# Fitting a nanobody to a DUF2794 protein

A phenylalanine juts from a helix of the DUF2794 domain-containing protein of Alphaproteobacteria. Together with nearby tyrosines and leucines, it forms an oily patch edged by charged residues, and this was the site for a nanobody design. Every structure and binding outcome described here came from a computational prediction, and none was measured.

Target sequence: MDERIGAEPRSQDSSNRVVPFPTAPVVPQVAFDRSELRTLFNLYGRMVSAGEWRDYALDFRRDKAVFSIYRRSSETALFRVEKDPKLARRQGAYSVISAAGIVLKRGHDLARVLAVLEKPLRVV

Starting nanobody: QLQLVESGGGLVQAGGSMRLSCAASRNLDLMEMGWHRQAPGKQRELVAKILEGAATYADSVKGRFTISRDNTKNTVYLQMNSLKVEDTAVYYCAAFDFVVGATYWGQGTQVTVSS

Here is the predicted structure of the unmutated complex.
Amino acid sequence: MDERIGAEPRSQDSSNRVVPFPTAPVVPQVAFDRSELRTLFNLYGRMVSAGEWRDYALDFRRDKAVFSIYRRSSETALFRVEKDPKLARRQGAYSVISAAGIVLKRGHDLARVLAVLEKPLRVV
Amino acid sequence: QLQLVESGGGLVQAGGSMRLSCAASRNLDLMEMGWHRQAPGKQRELVAKILEGAATYADSVKGRFTISRDNTKNTVYLQMNSLKVEDTAVYYCAAFDFVVGATYWGQGTQVTVSS
């Protein structure tokens, strides 16, 4: 029967080989809005096309929304992108966090924060 | 408000190929699309899903099945090669709309693989 459960990762820390199909959230949670989802999915599509990323998970928690990026679904996330509204008036609501737990970039503009994840041709 | 209609199922010999189609009633922007299957007496299981060109497969079908989508036709496909008797199931197209947080299902199409 239909249930309204959020796009919550079921087994991020397990050896689950396939990230489950997303389901609707049940309780009030922090989520990405339409514009934020477009920005995330455009980046995701480009990075998958480039062979860098293979899967994702979305986790809508009471305090923050988390978009996790995987090389393979059976490993830890390569990166996490978090939206934490409590930080909106401070360093900014959006952050990119590495697998090691290091904040690579934080800010007020999602697209600018996500730029740290792009692999452009760098001029050295 | 999204309608999904599967087609292309039927009877096929083991080792054969079959292509399923899922026609959507509107564009699939900001949606993850997937195929699930349910064999008699078993729970429905995810077969493949696709978001923004990124496809993910159940281990049991990797290397044999390919999911793809054509956004200009609002259609999702499942190409099934090297079919096995164990692939016999009703196959369902599914969509999750991230904006409204809703899951939509098709009515299913029967795939029967005979030995």
């Amino acid at each position: 029967m239909d249930e309204r459960i959020g796009a919550e990762p079921r087994s991020q820390d397990s050896s689950n080989r396939v990230v489950p199909f997303p389901t609707a959230p049940v309780v009030p949670q922090v989520a990405f809005d339409r514009s934020e989802l477009r920005t995330l999915f455009n980046l995701y599509g480009r990075m998958v096309s480039a062979g860098e990323w293979r899967d994702y998970a979305l986790d809508f928690r009471r305090d923050k929304a988390v978009f996790s990026i995987y090389r393979r679904s059976s490993e830890t996330a390569l990166f996490r992108v978090e939206k934490d509204p409590k930080l909106a008036r401070r360093q900014g609501a959006y952050s990119v966090i590495s697998a090691a737990g290091i904040v690579l970039k934080r800010g007020h503009d999602l697209a600018r924060v996500l730029a740290v994840l792009e692999k452009p041709l760098r001029v050295v | 408000q999204l309608q999904l209609v599967e087609s292309g199922g039927g009877l096929v010999q083991a080792g054969g190929s079959m292509r399923l189609s899922c026609a959507a009633s509107r564009n699939l922007d900001l949606m993850e699309m997937g195929w699930h299957r349910q064999a008699p007496g078993k729970q429905r299981e995810l077969v493949a899903k696709i978001l923004e060109g990124a496809a993910t497969y159940a281990d049991s079908v990797k290397g044999r099945f390919t999911i793809s989508r054509d956004n200009t036709k609002n259609t999702v496909y499942l190409q099934m090669n090297s079919l096995k008797v164990e692939d016999t199931a009703v196959y369902y197209c599914a969509a999750f709309d991230f904006v409204v947080g809703a899951t939509y299902w098709g009515q299913g199409t029967q795939v029967t693989v005979s030995s």

Residues are numbered sequentially along each chain, not by an antibody scheme. The phenylalanine is target F41, and all three of the nanobody's binding loops initially met it: CDR1 through L30, CDR2 through L51 and E52, and CDR3 through F98. Each variant was made from, and compared with, the best design up to that point, called the working design.

## 1. F96->L

The CDR3 mutation F96->L gave a better predicted binder. The old ring had rested against target F21, P22 and T23, whereas the leucine found no lasting partner and the nanobody shifted. Lost contacts alone do not explain a gain, though the smaller residue may have let the other loops settle better. L96 entered the working design.

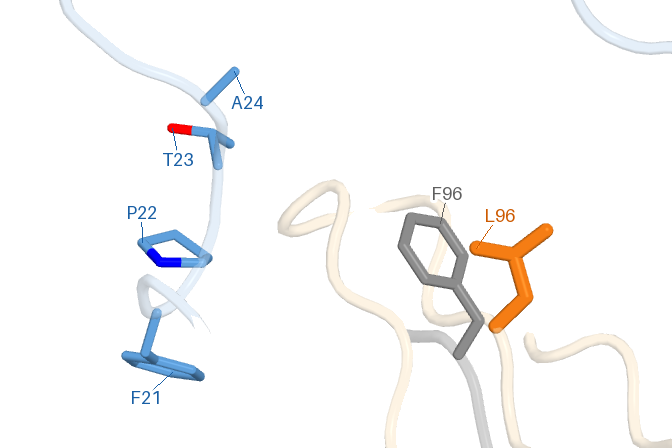
F96->L beside target F21, P22, T23 and A24, with the old side chain gray, the new one orange and target residues blue. Here and below, any dashes link polar atoms that lie close in one sampled model; the text counts only contacts that most of the models share.

## 2. E52->P

With E52->P in CDR2, the nanobody became a far poorer predicted binder. Glutamate had leaned on target F41, but proline only grazed target G45, and as the binder moved, its L30 lost F41 too. Proline restricts the backbone and lacks an amide hydrogen, which may have distorted the loop. E52 stayed.

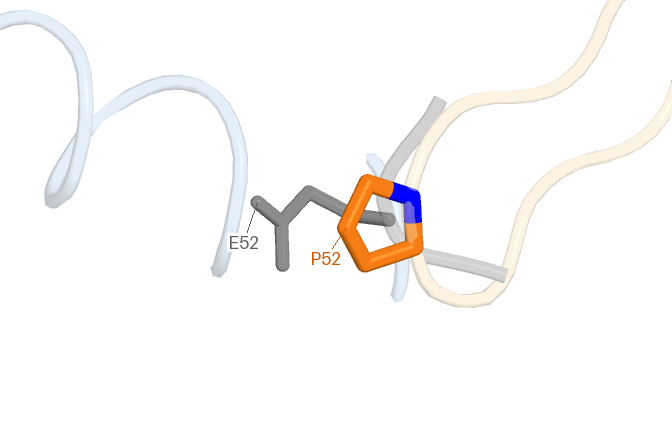
E52->P, with the old binder laid onto the new pose and no target residue near enough to draw.

## 3. E32->I

E32->I in CDR1 made a poorer predicted binder. Isoleucine still touched target Y56 but could not reproduce glutamate's hydrogen bond to it. In the shifted complex, binder I32, H36 and K49 met target F21, and K49 hydrogen-bonded to the backbone of target V19. These additions apparently did not repay the lost bond, and E32 was retained.

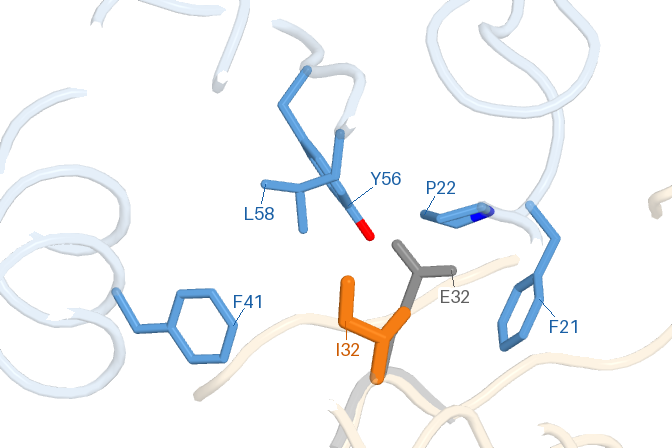
E32->I among target F21, P22, F41, Y56 and L58, with the old binder laid onto the new pose.

## 4. L51->F, E52->D and T103->R

Combining L51->F and E52->D in CDR2 with T103->R in CDR3 produced a much poorer predicted binder, which could not be placed reliably on the target. Binder L51 had nestled among target F41, Y44 and Y56, E52 had adjoined F41, and T103 had no regular partner. The CDR2 changes were therefore the likelier suspects, but this variant could not separate them. None was kept.

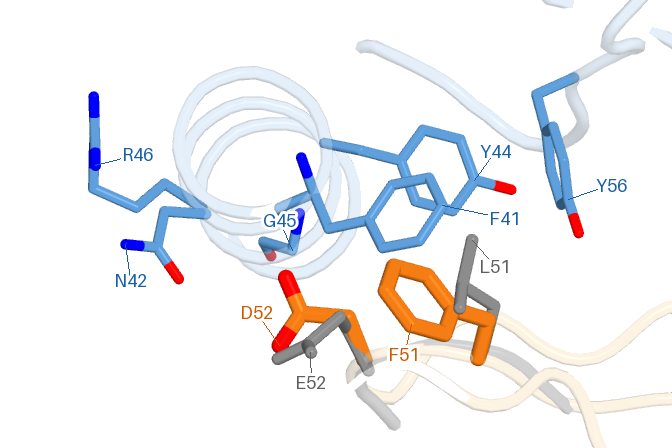
L51->F and E52->D laid onto the earlier pose, near target F41, N42, Y44, G45, R46 and Y56.

## 5. D29->N, A54->V and A102->S

The variant carrying D29->N, A54->V and A102->S was a far poorer predicted binder, with no trustworthy binding position. Asparagine removed the charge behind binder D29's salt bridge to target R38. Valine added bulk where A54 met target Y44 and V48, and serine put a hydroxyl where A102 had skimmed target F21. Any of these could have contributed, and all were dropped.

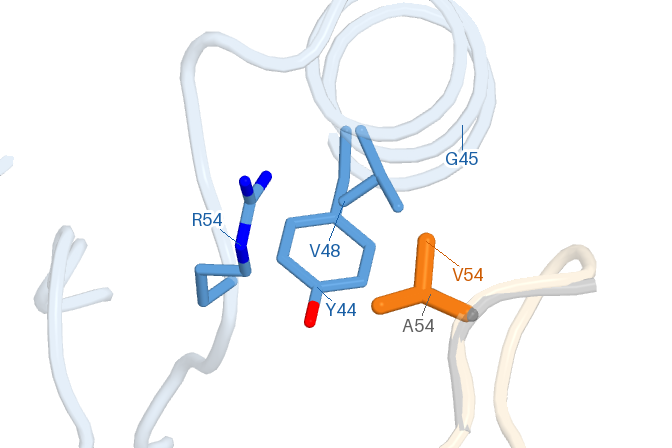
A54->V laid onto the earlier pose, near target Y44, G45, V48 and R54.

## 6. L51->Y

L51->Y yielded a much poorer predicted binder. Leucine had fitted against target F41, Y44 and Y56, while tyrosine reached only F41, with the nanobody in a different orientation. The space between those rings probably could not take a long, rigid side chain with a polar tip. The working design kept L51.

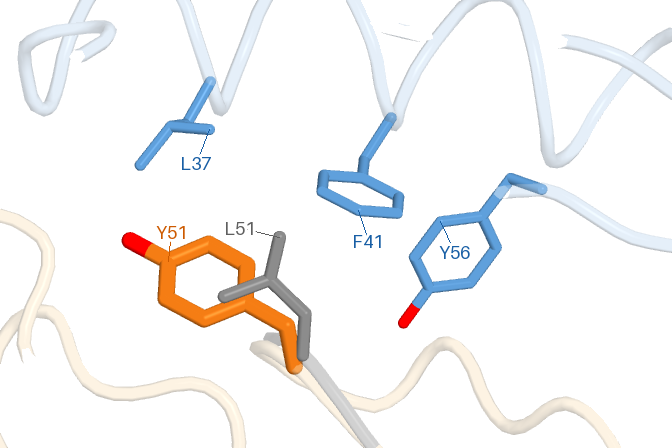
L51->Y with target L37, F41 and Y56, the old binder laid onto the new pose.

## 7. L51->F

On its own, L51->F made the nanobody a far poorer predicted binder. Leucine's fit with target F41, Y44 and Y56 gave way to a complex too uncertain to interpret. Phenylalanine lacks tyrosine's hydroxyl, so ring size or shape looked like the shared problem. This mutation, again discarded, could have been enough to sink variant 4.

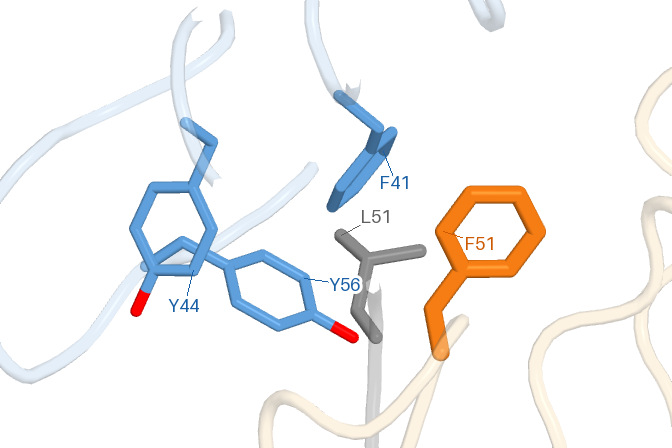
L51->F with target F41, Y44 and Y56.

## 8. G101->R

A better predicted binder came from G101->R in CDR3. Glycine had only brushed target P22. After a shift, arginine hydrogen-bonded to target Q29 and lay against target F60. Its long carbon stem and hydrogen-donating tip seem well suited to a spot offering both a ring and an amide. R101 was carried forward.

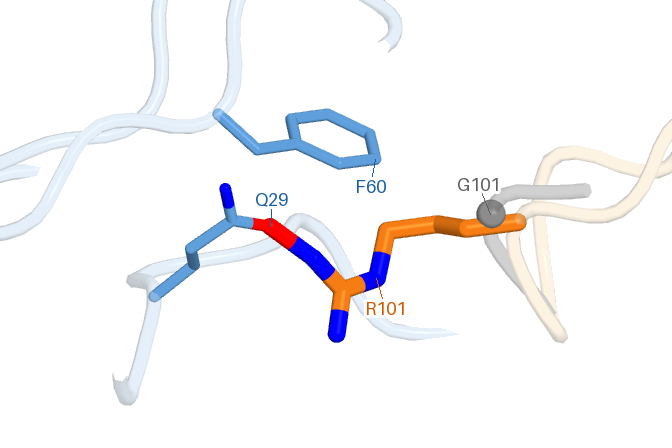
G101->R with target Q29 and F60.

## 9. A54->Y, V99->I and R101->Q

Together, A54->Y, V99->I and R101->Q resulted in a much poorer predicted binder. Binder position 54 traded target Y44 and V48 for G45 and S49, while I99 kept target R34 and added L37. Q101 stayed against target F60 but lacked the hydrogen bond to Q29. That loss or the bulky tyrosine may have been responsible, though neither was tested alone. The set was rejected.

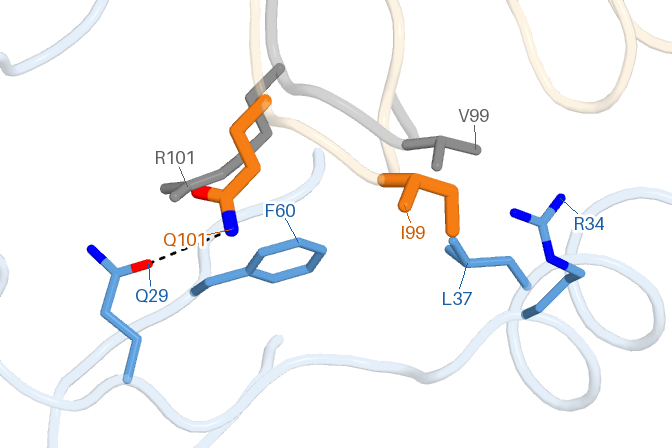
R101->Q and V99->I with target Q29, R34, L37 and F60.

## 10. G53->S

G53->S in CDR2 left predicted binding about the same. Glycine had made no consistent contact, and serine came only just within reach of target S49, apparently too loosely for its hydroxyl to matter. The working design did not change.

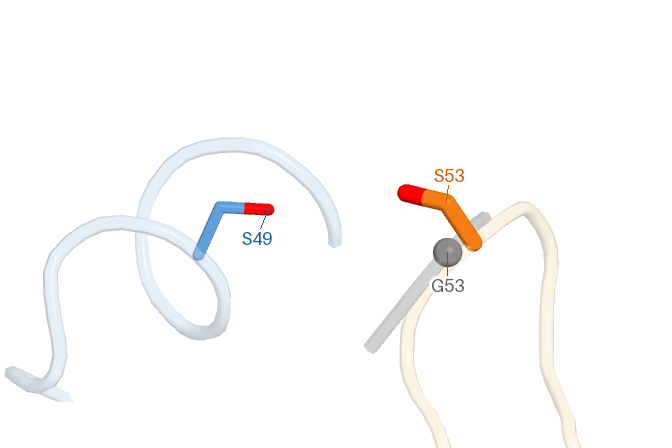
G53->S with target S49.

## 11. G53->S, A54->G and T56->N

When G53->S came with A54->G and T56->N, the result was a better predicted binder. Binder S53 now hydrogen-bonded to target S49 and the backbone of G45. Binder N56 bonded to the backbone of target R54, where threonine had merely skirted R54 and D55. Binder G54 gave up alanine's snug contact with target Y44 and V48, just grazing the latter, while binder E52 gained target G45.

Since serine alone had made no difference, its neighbors evidently mattered. A small, flexible glycine may have let the loop approach at hydrogen-bonding distance, though the individual contributions were not resolved. All three mutations joined the working design.

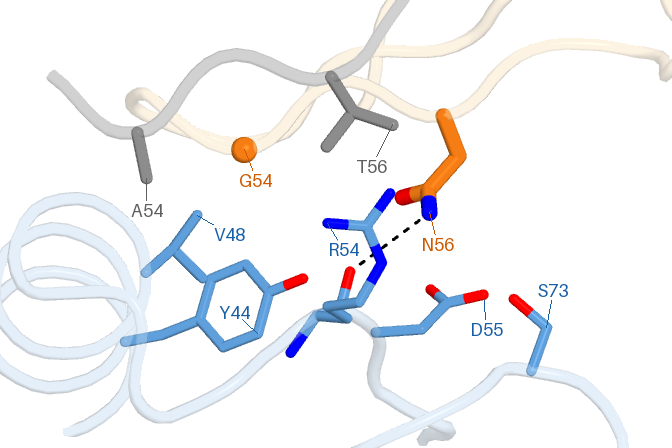
T56->N and A54->G with target Y44, V48, R54, D55 and S73.

## 12. N56->F

N56->F led to a poorer predicted binder. The hydrogen bond to the backbone of target R54 disappeared, and the ring made only glancing contact with target D55 and S73. This polar edge seemed to offer a hydrophobic group little in exchange, so N56 remained.

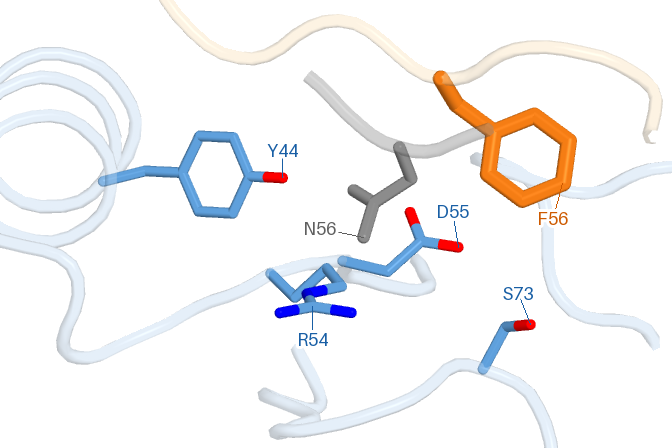
N56->F with target Y44, R54, D55 and S73.

## 13. T103->V

After T103->V in CDR3, the nanobody was neither a better nor a poorer predicted binder. Threonine had faintly touched target V18, and the similarly shaped but nonpolar valine settled against target F21. The new contact brought no evident benefit, and the mutation was not adopted.

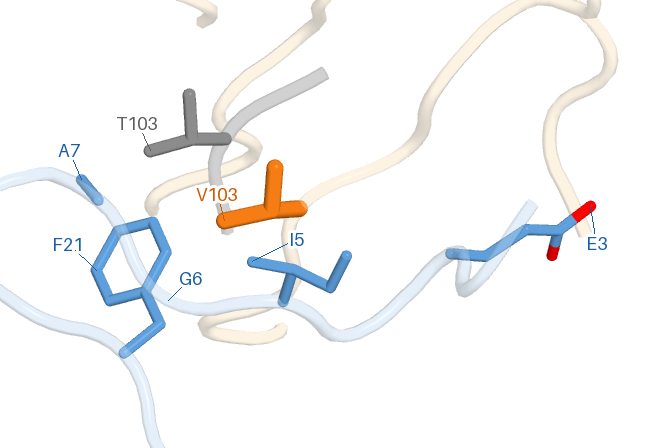
T103->V with target E3, I5, G6, A7 and F21.

## 14. S53->T

S53->T gave a comparable predicted binder. Threonine preserved serine's hydrogen bonds to target S49 and the G45 backbone, suggesting that the shared hydroxyl did the same job and the extra methyl was tolerated. Serine stayed in place.

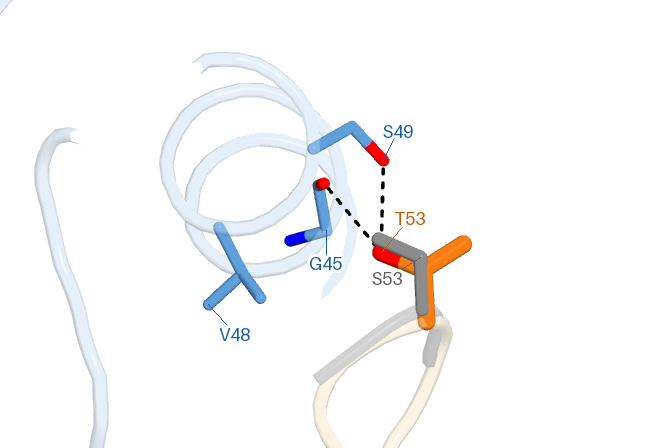
S53->T with target G45, V48 and S49.

## 15. T103->A

Predicted binding hardly moved with T103->A. Like valine, alanine exchanged a marginal contact with target V18 for packing against target F21. Threonine, valine and alanine all performed alike, so this position probably contributed little. T103 was retained.

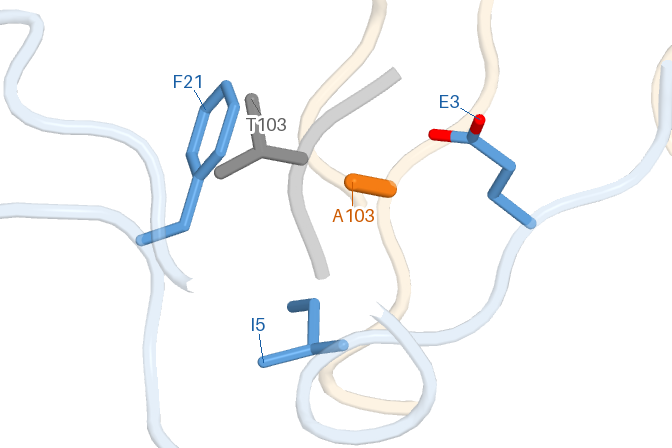
T103->A with target E3, I5 and F21.

## 16. L30->E, L51->V and F98->V

Making L30->E, L51->V and F98->V at once left a far poorer predicted binder with no dependable placement. All three original residues had surrounded target F41. Binder L30 had also met target R34, L37 and R38, L51 had met Y44 and Y56, and F98 had met L37, Y56 and L58. Adding a charge while shrinking two side chains plausibly dismantled this hydrophobic core, although no single mutation could be blamed. All were discarded.

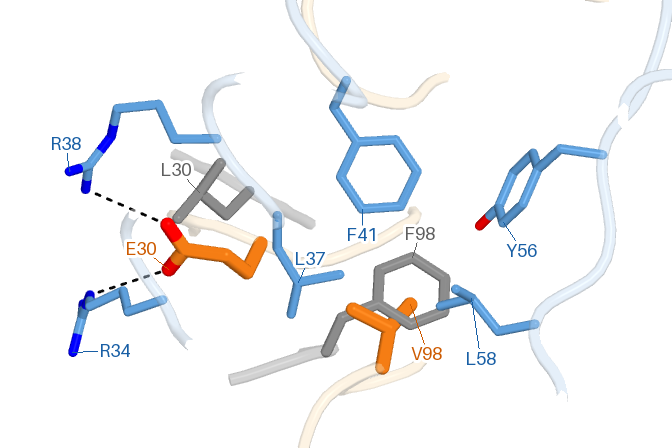
F98->V and L30->E with target R34, L37, R38, F41, Y56 and L58.

## 17. E52->M

E52->M produced an essentially equal predicted binder. Methionine lay against target F41 and G45 just as glutamate had. Taken with the proline result, this suggested that a long, flexible side chain mattered more here than a negative charge. The working design kept E52.

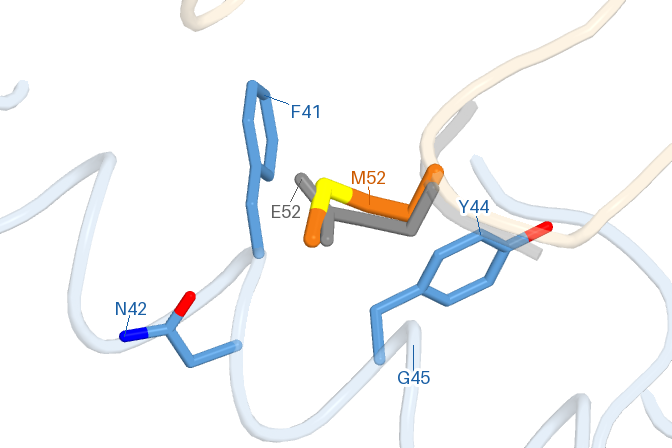
E52->M with target F41, N42, Y44 and G45.

## 18. L51->F

Repeated in the updated working design, L51->F again gave a much poorer predicted binder. This time phenylalanine touched the same target residues as leucine, F41, Y44 and Y56, although the nanobody shifted. The contacts alone did not explain the drop, but an awkward fit for a ring would agree with the earlier aromatic substitutions. Leucine stayed.

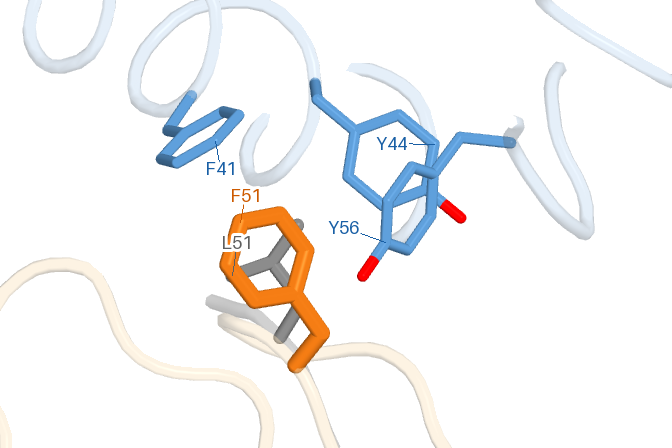
L51->F beside target F41, Y44 and Y56.

## 19. G54->R

The G54->R variant was a poorer predicted binder. Where glycine had scarcely reached target V48, arginine pressed against target Y44, V48 and R54 and hydrogen-bonded to that arginine's backbone. However, this brought two positive charges together, and binder E52 and S53 both lost their hold on target G45. Repulsion and a disturbed loop probably outweighed the new contacts, so G54 was kept.

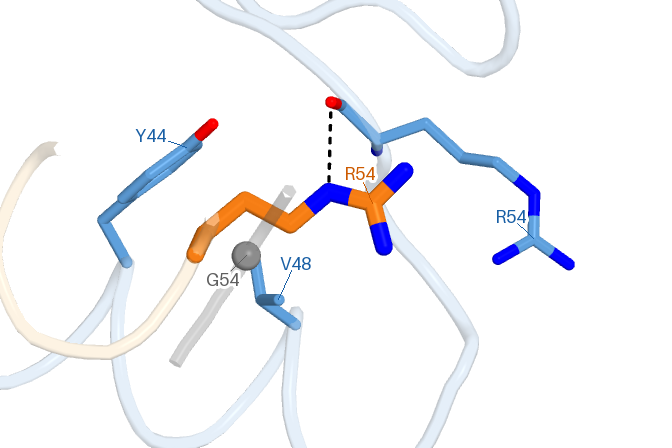
Binder G54->R with target Y44, V48 and R54.

## The final design

The best design was variant 11, carrying G53->S, A54->G, T56->N, F96->L and G101->R. It was a far better predicted binder than the starting nanobody, and its interface was modelled with confidence.

Final sequence: QLQLVESGGGLVQAGGSMRLSCAASRNLDLMEMGWHRQAPGKQRELVAKILESGANYADSVKGRFTISRDNTKNTVYLQMNSLKVEDTAVYYCAALDFVVRATYWGQGTQVTVSS

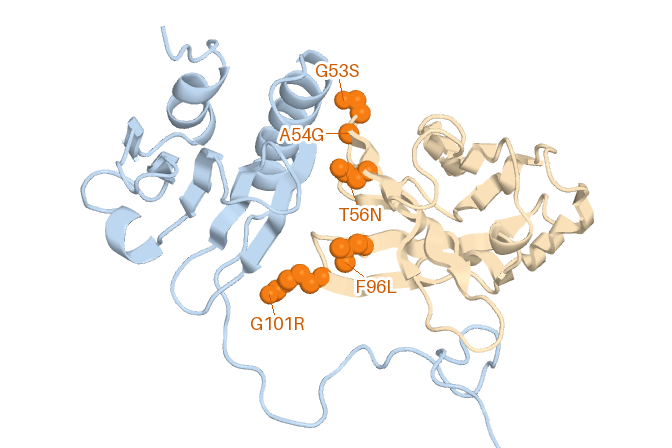
The final complex, with the target pale blue, the binder pale orange and side chains that differ from the start as orange spheres.

## What this target wants from a binder

The predictions favored a closely fitted hydrophobic core, with binder L30, L51 and F98 gathered around target F41 and its neighbors L37, Y44, Y56 and L58. The evidence was clearest at binder position 51, where leucine did far better than either aromatic replacement. L30 and F98 were changed only in combination, so their case rested mainly on their contacts.

Around that core, the favored side chains had specific polar partners. Binder E32 bonded to target Y56, binder N56 to the backbone of target R54, and a serine or threonine at binder position 53 to target G45 and S49, with glycine beside it at 54. Binder R101 extended the interface to target Q29 and F60. Salt bridges from binder D29 and K49 to target R38 and D55, respectively, were also present, though neither was tested alone. Binder position 52 accepted glutamate or methionine, and 96 did better with leucine than phenylalanine.

On the binder, the predictions argued against aromatic rings at 51, proline at 52, arginine at 54, and hydrophobic replacements for the hydrogen bonders at 32 and 56. Variants that gained contact with target F21 never improved predicted binding, so preserving the core's shape and its surrounding hydrogen bonds appeared to matter more than covering extra surface.